The target is protease inhibitor Inh from Wenxinia saemankumensis. Its site is a face of β-strands mixing hydrophobic and charged side chains, bordered by loops and a proline-rich N-terminal segment.

Target sequence: MIVPPEPVELEAGLPFMGSWDCDGMARMTFRPDGYDQGGVVLTYAQLEEIVPGRMWGIVMTDGYVVTVEADGSDWLTWHSPQSGDTFRCRRIEEG

Starting 94-residue minibinder: RERRRFLLRGFSKESLRELEREFARKLREFLEELRREGDGPEIREVDVDLDEDNGEITITFEFDDDASEEDLWRIFRFILLIIAEFIRELARRQ

Here is the predicted structure of the unmutated complex.
């Protein structure tokens, strides 16, 4: 029987954790247990560190792919290799 | 010399055997295409290992020298897309 991968939980201390305003387009939230893209919640299948401490690739359990590059604590470059979209995101405080 | 590993988890034994065969073939074709272009990273070896008991696939790359950030990006981007395509293919077969 072929089944999809089980979700994994990511470390809360990763630099891309938290909420981000991406070019005014959507709010992206990375939590240890899931990724919220504009109200659509996905779970993680895989995390790869592309450039140590700075750039990661994230594969979701439905096959959606996001890469993120941290630029200090306040900025994140979000990219989808599948759509080709790239957004510059600014950290949002939730509270 | 640099060694990078991808660990894929959460697959059944049947899924892992199919993925391992398809990953190995597609991965080698991609790496050969990079070599033919002449500006790709110098990869010494690629190994795909199946751990059926833990439901894991490990893909290991060994580079002759330190890979540049651009080279790592090209390889990782391709690997991420292969993984994503297999996940979608598995979902389609359900």
């Amino acid at each position: 029987m072929i089944v999809p991968p089980e979700p994994v939980e990511l470390e809360a201390g990763l630099p891309f954790m938290g909420s981000w305003d991406c070019d005014g387009m959507a709010r992206m939230t990375f939590r240890p247990d899931g990724y919220d893209q504009g109200g659509v919640v996905l779970t993680y299948a895989q995390l790869e560190e592309i450039v140590p401490g700075r750039m990661w690739g994230i594969v979701m359990t439905d096959g959606y792919v996001v890469t993120v590059e941290a630029d200090g604590s306040d900025w994140l470059t979000w990219h989808s290799p599948q759509s080709g979209d790239t957004f510059r995101c600014r950290r949002i405080e939730e509270g | 010399r640099e060694r990078r590993r991808f660990l894929l988890r959460g697959f059944s034994k049947e899924s892992l055997r199919e993925l391992e065969r398809e990953f190995a073939r597609k991965l080698r074709e991609f790496l050969e295409e990079l070599r033919r272009e002449g500006d790709g990273p110098e990869i010494r070896e690629v190994d795909v290992d199946l751990d059926e008991d833990n439901g894991e696939i490990t893909i290991t790359f060994e580079f002759d020298d330190d890979a540049s950030e651009e080279d790592l990006w090209r390889i990782f981007r391709f690997i991420l897309l292969i993984i994503a395509e297999f996940i979608r293919e598995l979902a389609r077969r359900q």

No binder here has been made or tested, so all structures and outcomes are computed. Each trial mutates the baseline, the best binder so far, and is compared with it. Only improvements are carried forward.

## Trial 1

Problem: Binder Glu69, in helix 2, touches target Val51 and forms a salt bridge with Arg54. Is binding lost with Glu69Asp?

Solution: No, predicted binding is preserved, and the baseline stays. Aspartate keeps both contacts, so the shorter acid apparently reaches far enough.

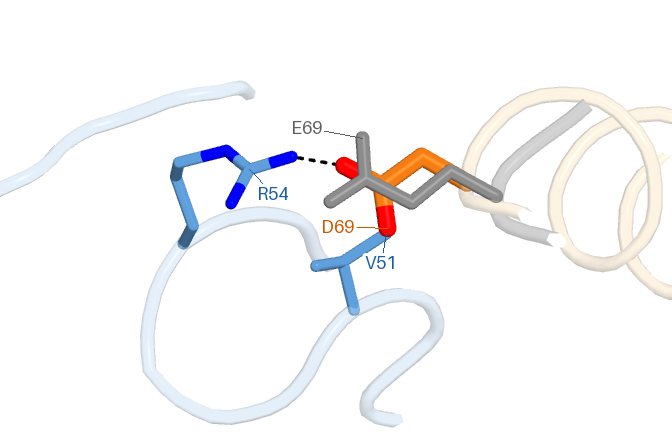
Glu69Asp is shown beside target Val51 and Arg54, with the old side chain gray, the new orange and target residues blue. Only one of the repeated predictions is pictured each time, with dashes for its possible hydrogen bonds; only those that persist from model to model count as bonds in the text.

## Trial 2

Problem: Binder loop residue Gly10 grazes target Pro5 and Glu6, neighboring Phe11 rests on Pro5, and helix 2's Ile83 brushes Gln46 and Val59. Would Gly10Glu, Phe11Leu and Ile83Val give a firmer hold?

Solution: No, the predicted hold is far weaker. No reliable bound arrangement emerges. Losing the ring or glycine's flexibility may matter, but neither is isolated.

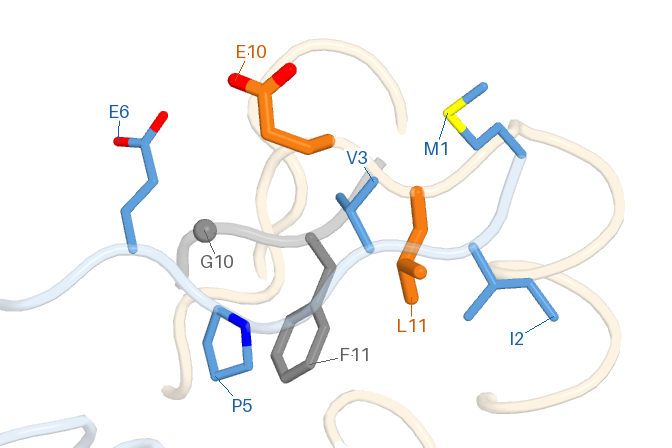
Gly10Glu and Phe11Leu are overlaid on the baseline's pose near target Pro5 and Glu6.

## Trial 3

Problem: Binder loop residue Arg9 grazes target Pro5 and Val8, helix 1's Glu14 grazes Met1, and helix 2's Leu80 lies against Glu48, Gly57, Val59 and Val65. What would you expect from Arg9Gln, Glu14Asp and Leu80Lys?

Solution: Expect much weaker binding. The binder cannot be placed confidently. Burying lysine's charge beside valines is a plausible cause, though the other mutations may contribute.

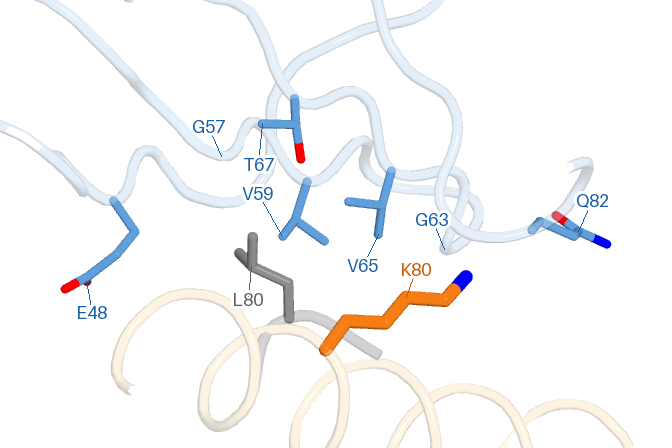
Leu80Lys is shown with target Glu48, Gly57, Val59 and Val65.

## Trial 4

Problem: Is Leu80Ile alone favorable, where the binder's leucine meets target Glu48, Gly57, Val59 and Val65?

Solution: No, it is predicted to be unfavorable, and its contacts are uncertain. Isoleucine is similarly hydrophobic but branches nearer the backbone, suggesting that shape matters here.

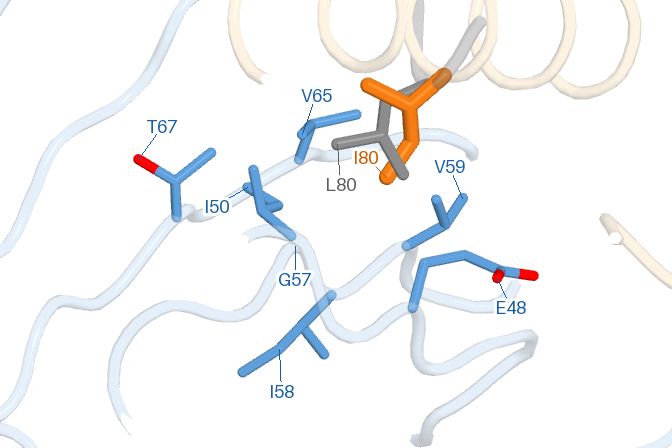
Leu80Ile appears among target Glu48, Gly57, Val59 and Val65.

## Trial 5

Problem: Binder Arg28, in helix 1, makes no lasting target contact. Is binding lost with Arg28Gln?

Solution: No, predicted binding improves, and the mutation joins the baseline. Glutamine makes no lasting contact either, so contacts do not explain the gain.

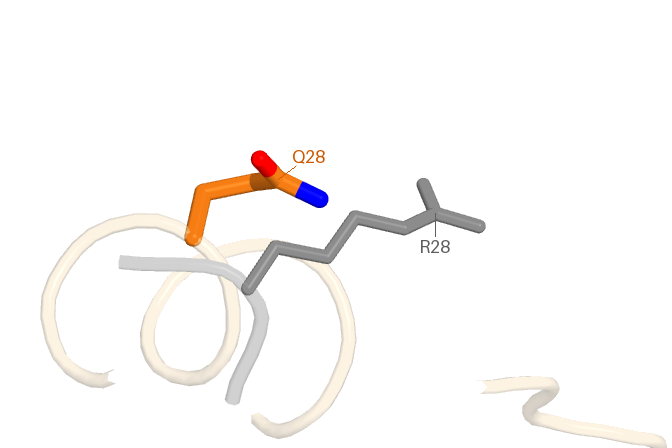
Arg28Gln is shown with no target residue close enough to draw.

## Trial 6

Problem: In binder strand 1, Phe6 touches target Glu48 and Leu7's backbone hydrogen-bonds to Gln46. Helix 2's Arg88 meets target Gly63. Would Phe6Ile, Leu7Arg and Arg88Lys give a firmer hold?

Solution: Yes, the modelled hold is firmer, and all three are kept. Their contacts persist, while binder Trp73 leaves target Ile50. Arginine's charge might suit this acidic target, but no single mutation can be credited.

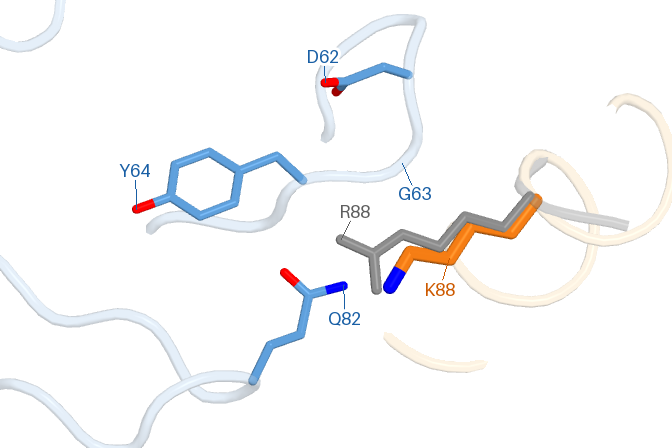
Arg88Lys appears near target Asp62, Gly63, Tyr64 and Gln82.

## Trial 7

Problem: Binder Phe11 rests on target Pro5, while helix 2's Ala91 has no steady partner. What would you expect from Phe11Tyr and Ala91Leu?

Solution: Expect stronger binding; both enter the baseline. Tyrosine stays on Pro5, leucine reaches target Pro4 and Asp62, and binder Ile83 settles against target Gln46. The pair probably helps by enlarging the interface.

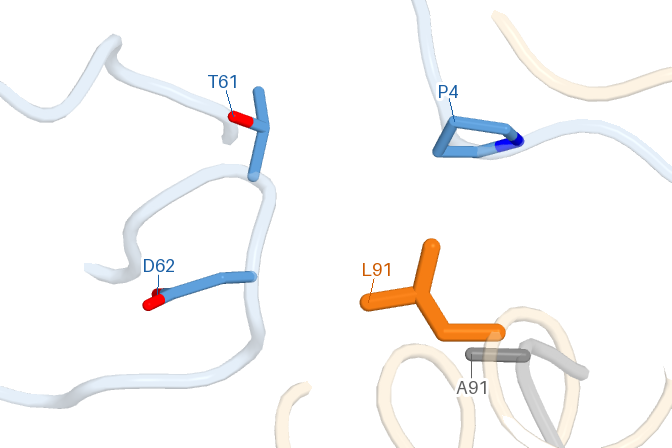
Ala91Leu is shown beside target Pro4, Thr61 and Asp62.

## Trial 8

Problem: Binder Ile6 touches target Glu48, Gly10 now shares a backbone hydrogen bond with target Glu6, and terminal Gln94 hydrogen-bonds to target Ile2's backbone. Are Ile6His, Gly10Met and Gln94Met favorable together?

Solution: No, they are predicted to be very unfavorable. Histidine hydrogen-bonds to Glu48 and Met94 touches target Ile2 and Pro4, but Met10 loses the backbone bond. Elsewhere, packing grows at target Met1, Ile2 and Val65 and recedes at Pro81 and Gln82. The lost hydrogen bonds may outweigh the additions.

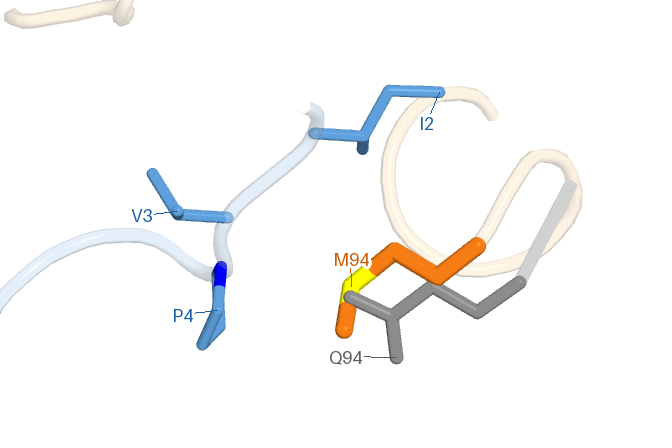
Gln94Met appears beside target Ile2, Val3 and Pro4.

## Trial 9

Problem: Binder Tyr11 lies against target Pro5. Is binding lost with Tyr11Gln?

Solution: Yes, predicted binding declines sharply. Glutamine only skims target Val3, Pro4 and Pro5, and binder Gly10 loses its bond to Glu6, although binder Leu80 gains target Val65. Aromatic rings stack well on proline, and this one probably steadies the loop.

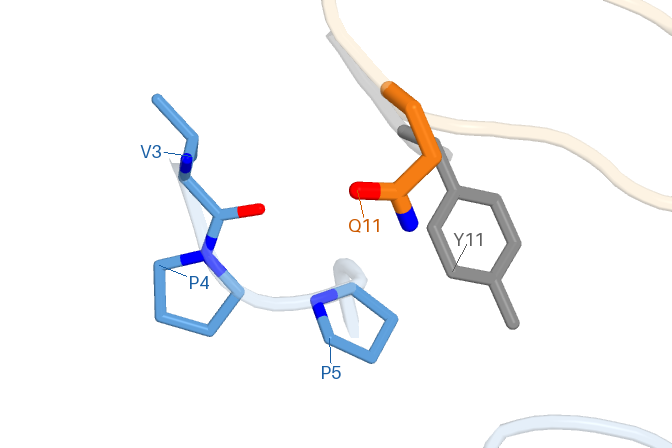
Tyr11Gln is shown near target Val3, Pro4 and Pro5.

## Trial 10

Problem: Binder Tyr11 touches target Pro5. In helix 2, Arg77 touches target Pro81, and Leu91 meets Pro4 and Asp62. Would Tyr11Arg, Arg77Tyr and Leu91Gln give a firmer hold?

Solution: No, the computed hold is far weaker. Arg11 merely brushes target Val3, Tyr77 stays on Pro81, and Gln91 hydrogen-bonds to target Thr61's backbone. Other binder residues lose contacts with target Glu6, Val59 and Gln82. Trial 9 suggests that losing position 11's ring contributes.

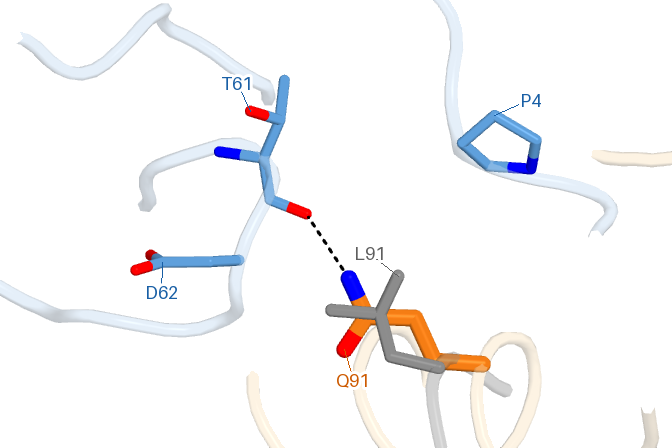
Leu91Gln appears with target Pro4, Thr61 and Asp62.

## Trial 11

Problem: Binder Leu8 in strand 1 grazes target Gln46, helix 1's Ser15 grazes Ile2, and helix 2's Leu81 rests on target Pro81 and Gln82. What would you expect from Leu8Ile, Ser15Asp and Leu81Met?

Solution: Expect stronger binding; all three are carried forward. Ile8 still grazes Gln46, Asp15 brushes target Pro4, and Met81 adds target Val65. Binder Leu90 and Leu91 release target Ile2 and Pro4, respectively. Methionine's flexible reach may help, though it is not tested alone.

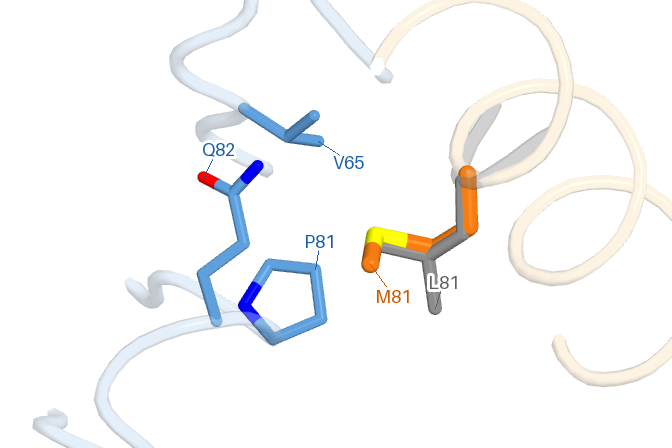
Leu81Met is shown with target Val65, Pro81 and Gln82.

## Trial 12

Problem: Binder Phe23, in helix 1, has no steady target partner, while Glu69 meets target Val51 and Arg54. Are Phe23Leu and Glu69Asp favorable?

Solution: They are predicted to be neutral, so neither is kept. Leu23 stays off the interface and Asp69 retains the packing and salt bridge, which likely explains the tie.

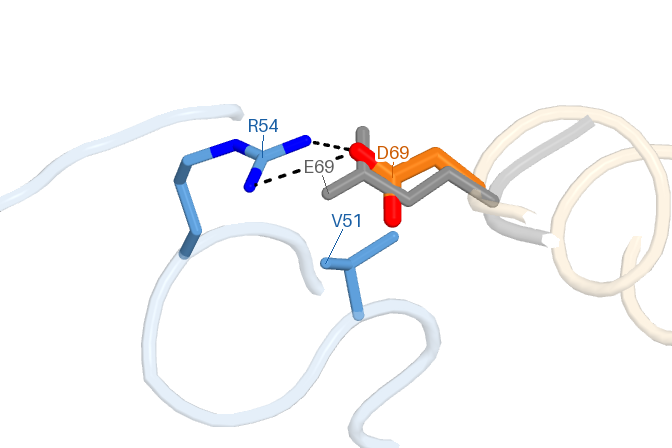
Glu69Asp appears beside target Val51 and Arg54.

## Trial 13

Problem: Binder Glu56, in strand 3, lacks a lasting target contact, and Glu69 still meets target Val51 and Arg54. Is binding lost with Glu56Val and Glu69Asp?

Solution: No, modelled binding is preserved, and the baseline stands. Valine finds no partner, and aspartate again seems to do glutamate's job.

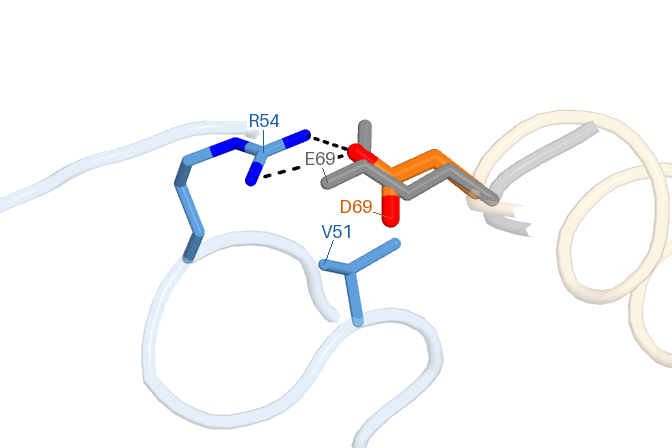
Target Val51 and Arg54 are drawn beside Glu69Asp.

## Trial 14

Problem: Binder Arg7's backbone hydrogen-bonds to target Gln46. In helix 2, Leu72 grazes target Ile50, and Leu80 covers Glu48, Gly57 and Val59. Would Arg7Lys, Leu72Met and Leu80His give a firmer hold?

Solution: No, the predicted hold is much weaker, with no dependable placement. A polar ring may fit leucine's patch poorly, consistent with earlier replacements, but the accompanying mutations cannot be excluded.

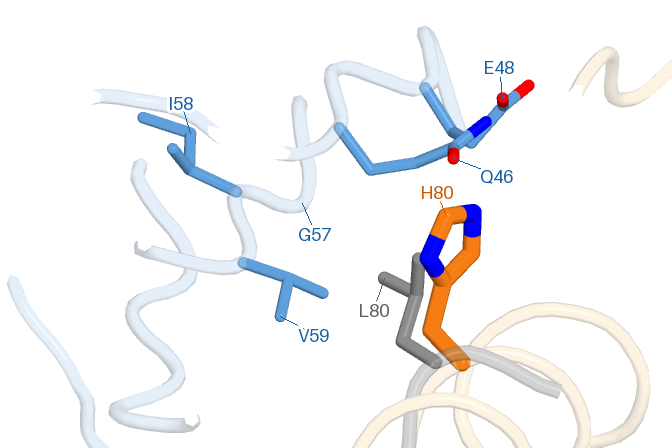
Leu80His is overlaid on the baseline's pose near target Glu48, Gly57 and Val59.

## Trial 15

Problem: Binder Met81 contacts target Val65, Pro81 and Gln82, while Gln94 now only skims target Ile2. What would you expect from Met81Tyr and Gln94Leu?

Solution: Expect far weaker binding. The new contacts cannot be assigned reliably. Tyrosine may be too bulky here, though losing the terminal glutamine could also matter.

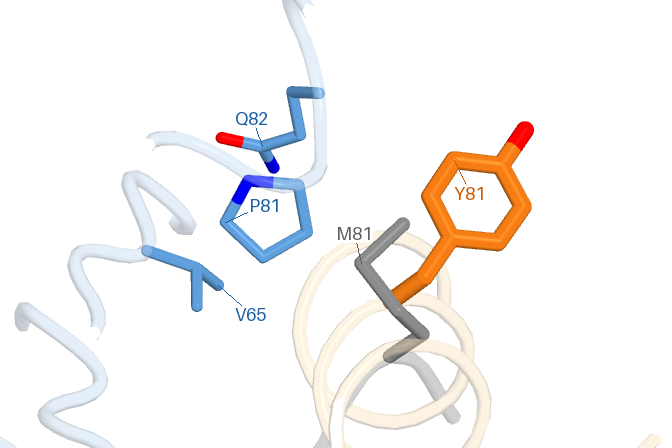
Met81Tyr appears near target Val65, Pro81 and Gln82.

## Trial 16

Problem: Binder Trp73, in helix 2, lies across target Ile50, Thr67 and His79. Is Trp73Ala favorable?

Solution: It is neutral in the prediction, and the baseline keeps tryptophan. Alanine only brushes target Ile50 and Met55, so the large ring apparently contributes less than its contacts suggest.

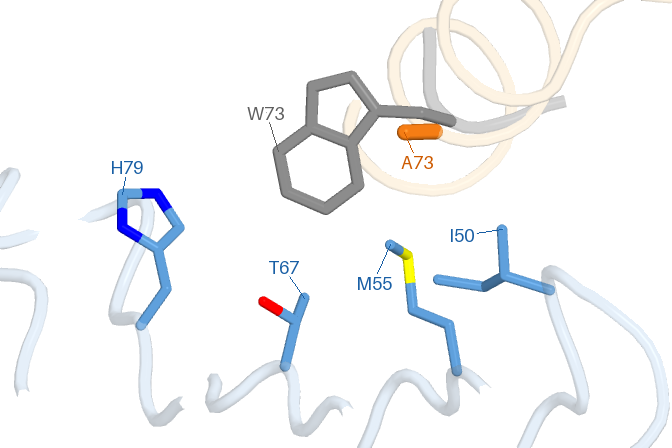
Trp73Ala is shown with target Ile50, Met55, Thr67 and His79.

## What the target wants

The best design combines the mutations of trials 5, 6, 7 and 11 and is predicted to bind far better than the start, with a confidently modelled interface.

Final sequence: RERRRIRIRGYSKEDLRELEREFARKLQEFLEELRREGDGPEIREVDVDLDEDNGEITITFEFDDDASEEDLWRIFRFILMIIAEFIKELLRRQ

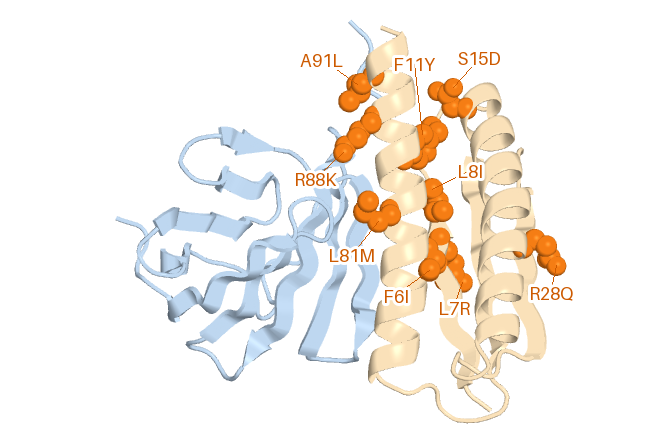
The final complex shows the target in pale blue and the binder in pale orange, with mutated side chains as orange spheres.

Binder helix 2 supplies most of the interface. The predictions favor leucine at position 80, against target Glu48, Gly57 and Val59, and an aromatic ring at loop position 11, against target Pro5. Single mutations support both choices and argue against Ile80 and Gln11.

With less certainty, because they are tested in combinations, the predictions favor binder Gly10 for backbone bonding to target Glu6, flexible hydrophobic Met81 near target Val65, and Leu91 against target Asp62. They similarly discourage lysine or histidine at binder position 80, larger residues at 10 and tyrosine at 81.

Binder position 7 bonds through its backbone with either leucine or arginine, and position 69 accepts either acid opposite target Arg54. Position 73 can shrink to alanine with little predicted cost, so fit at positions 11 and 80 appears to matter more than bulk there.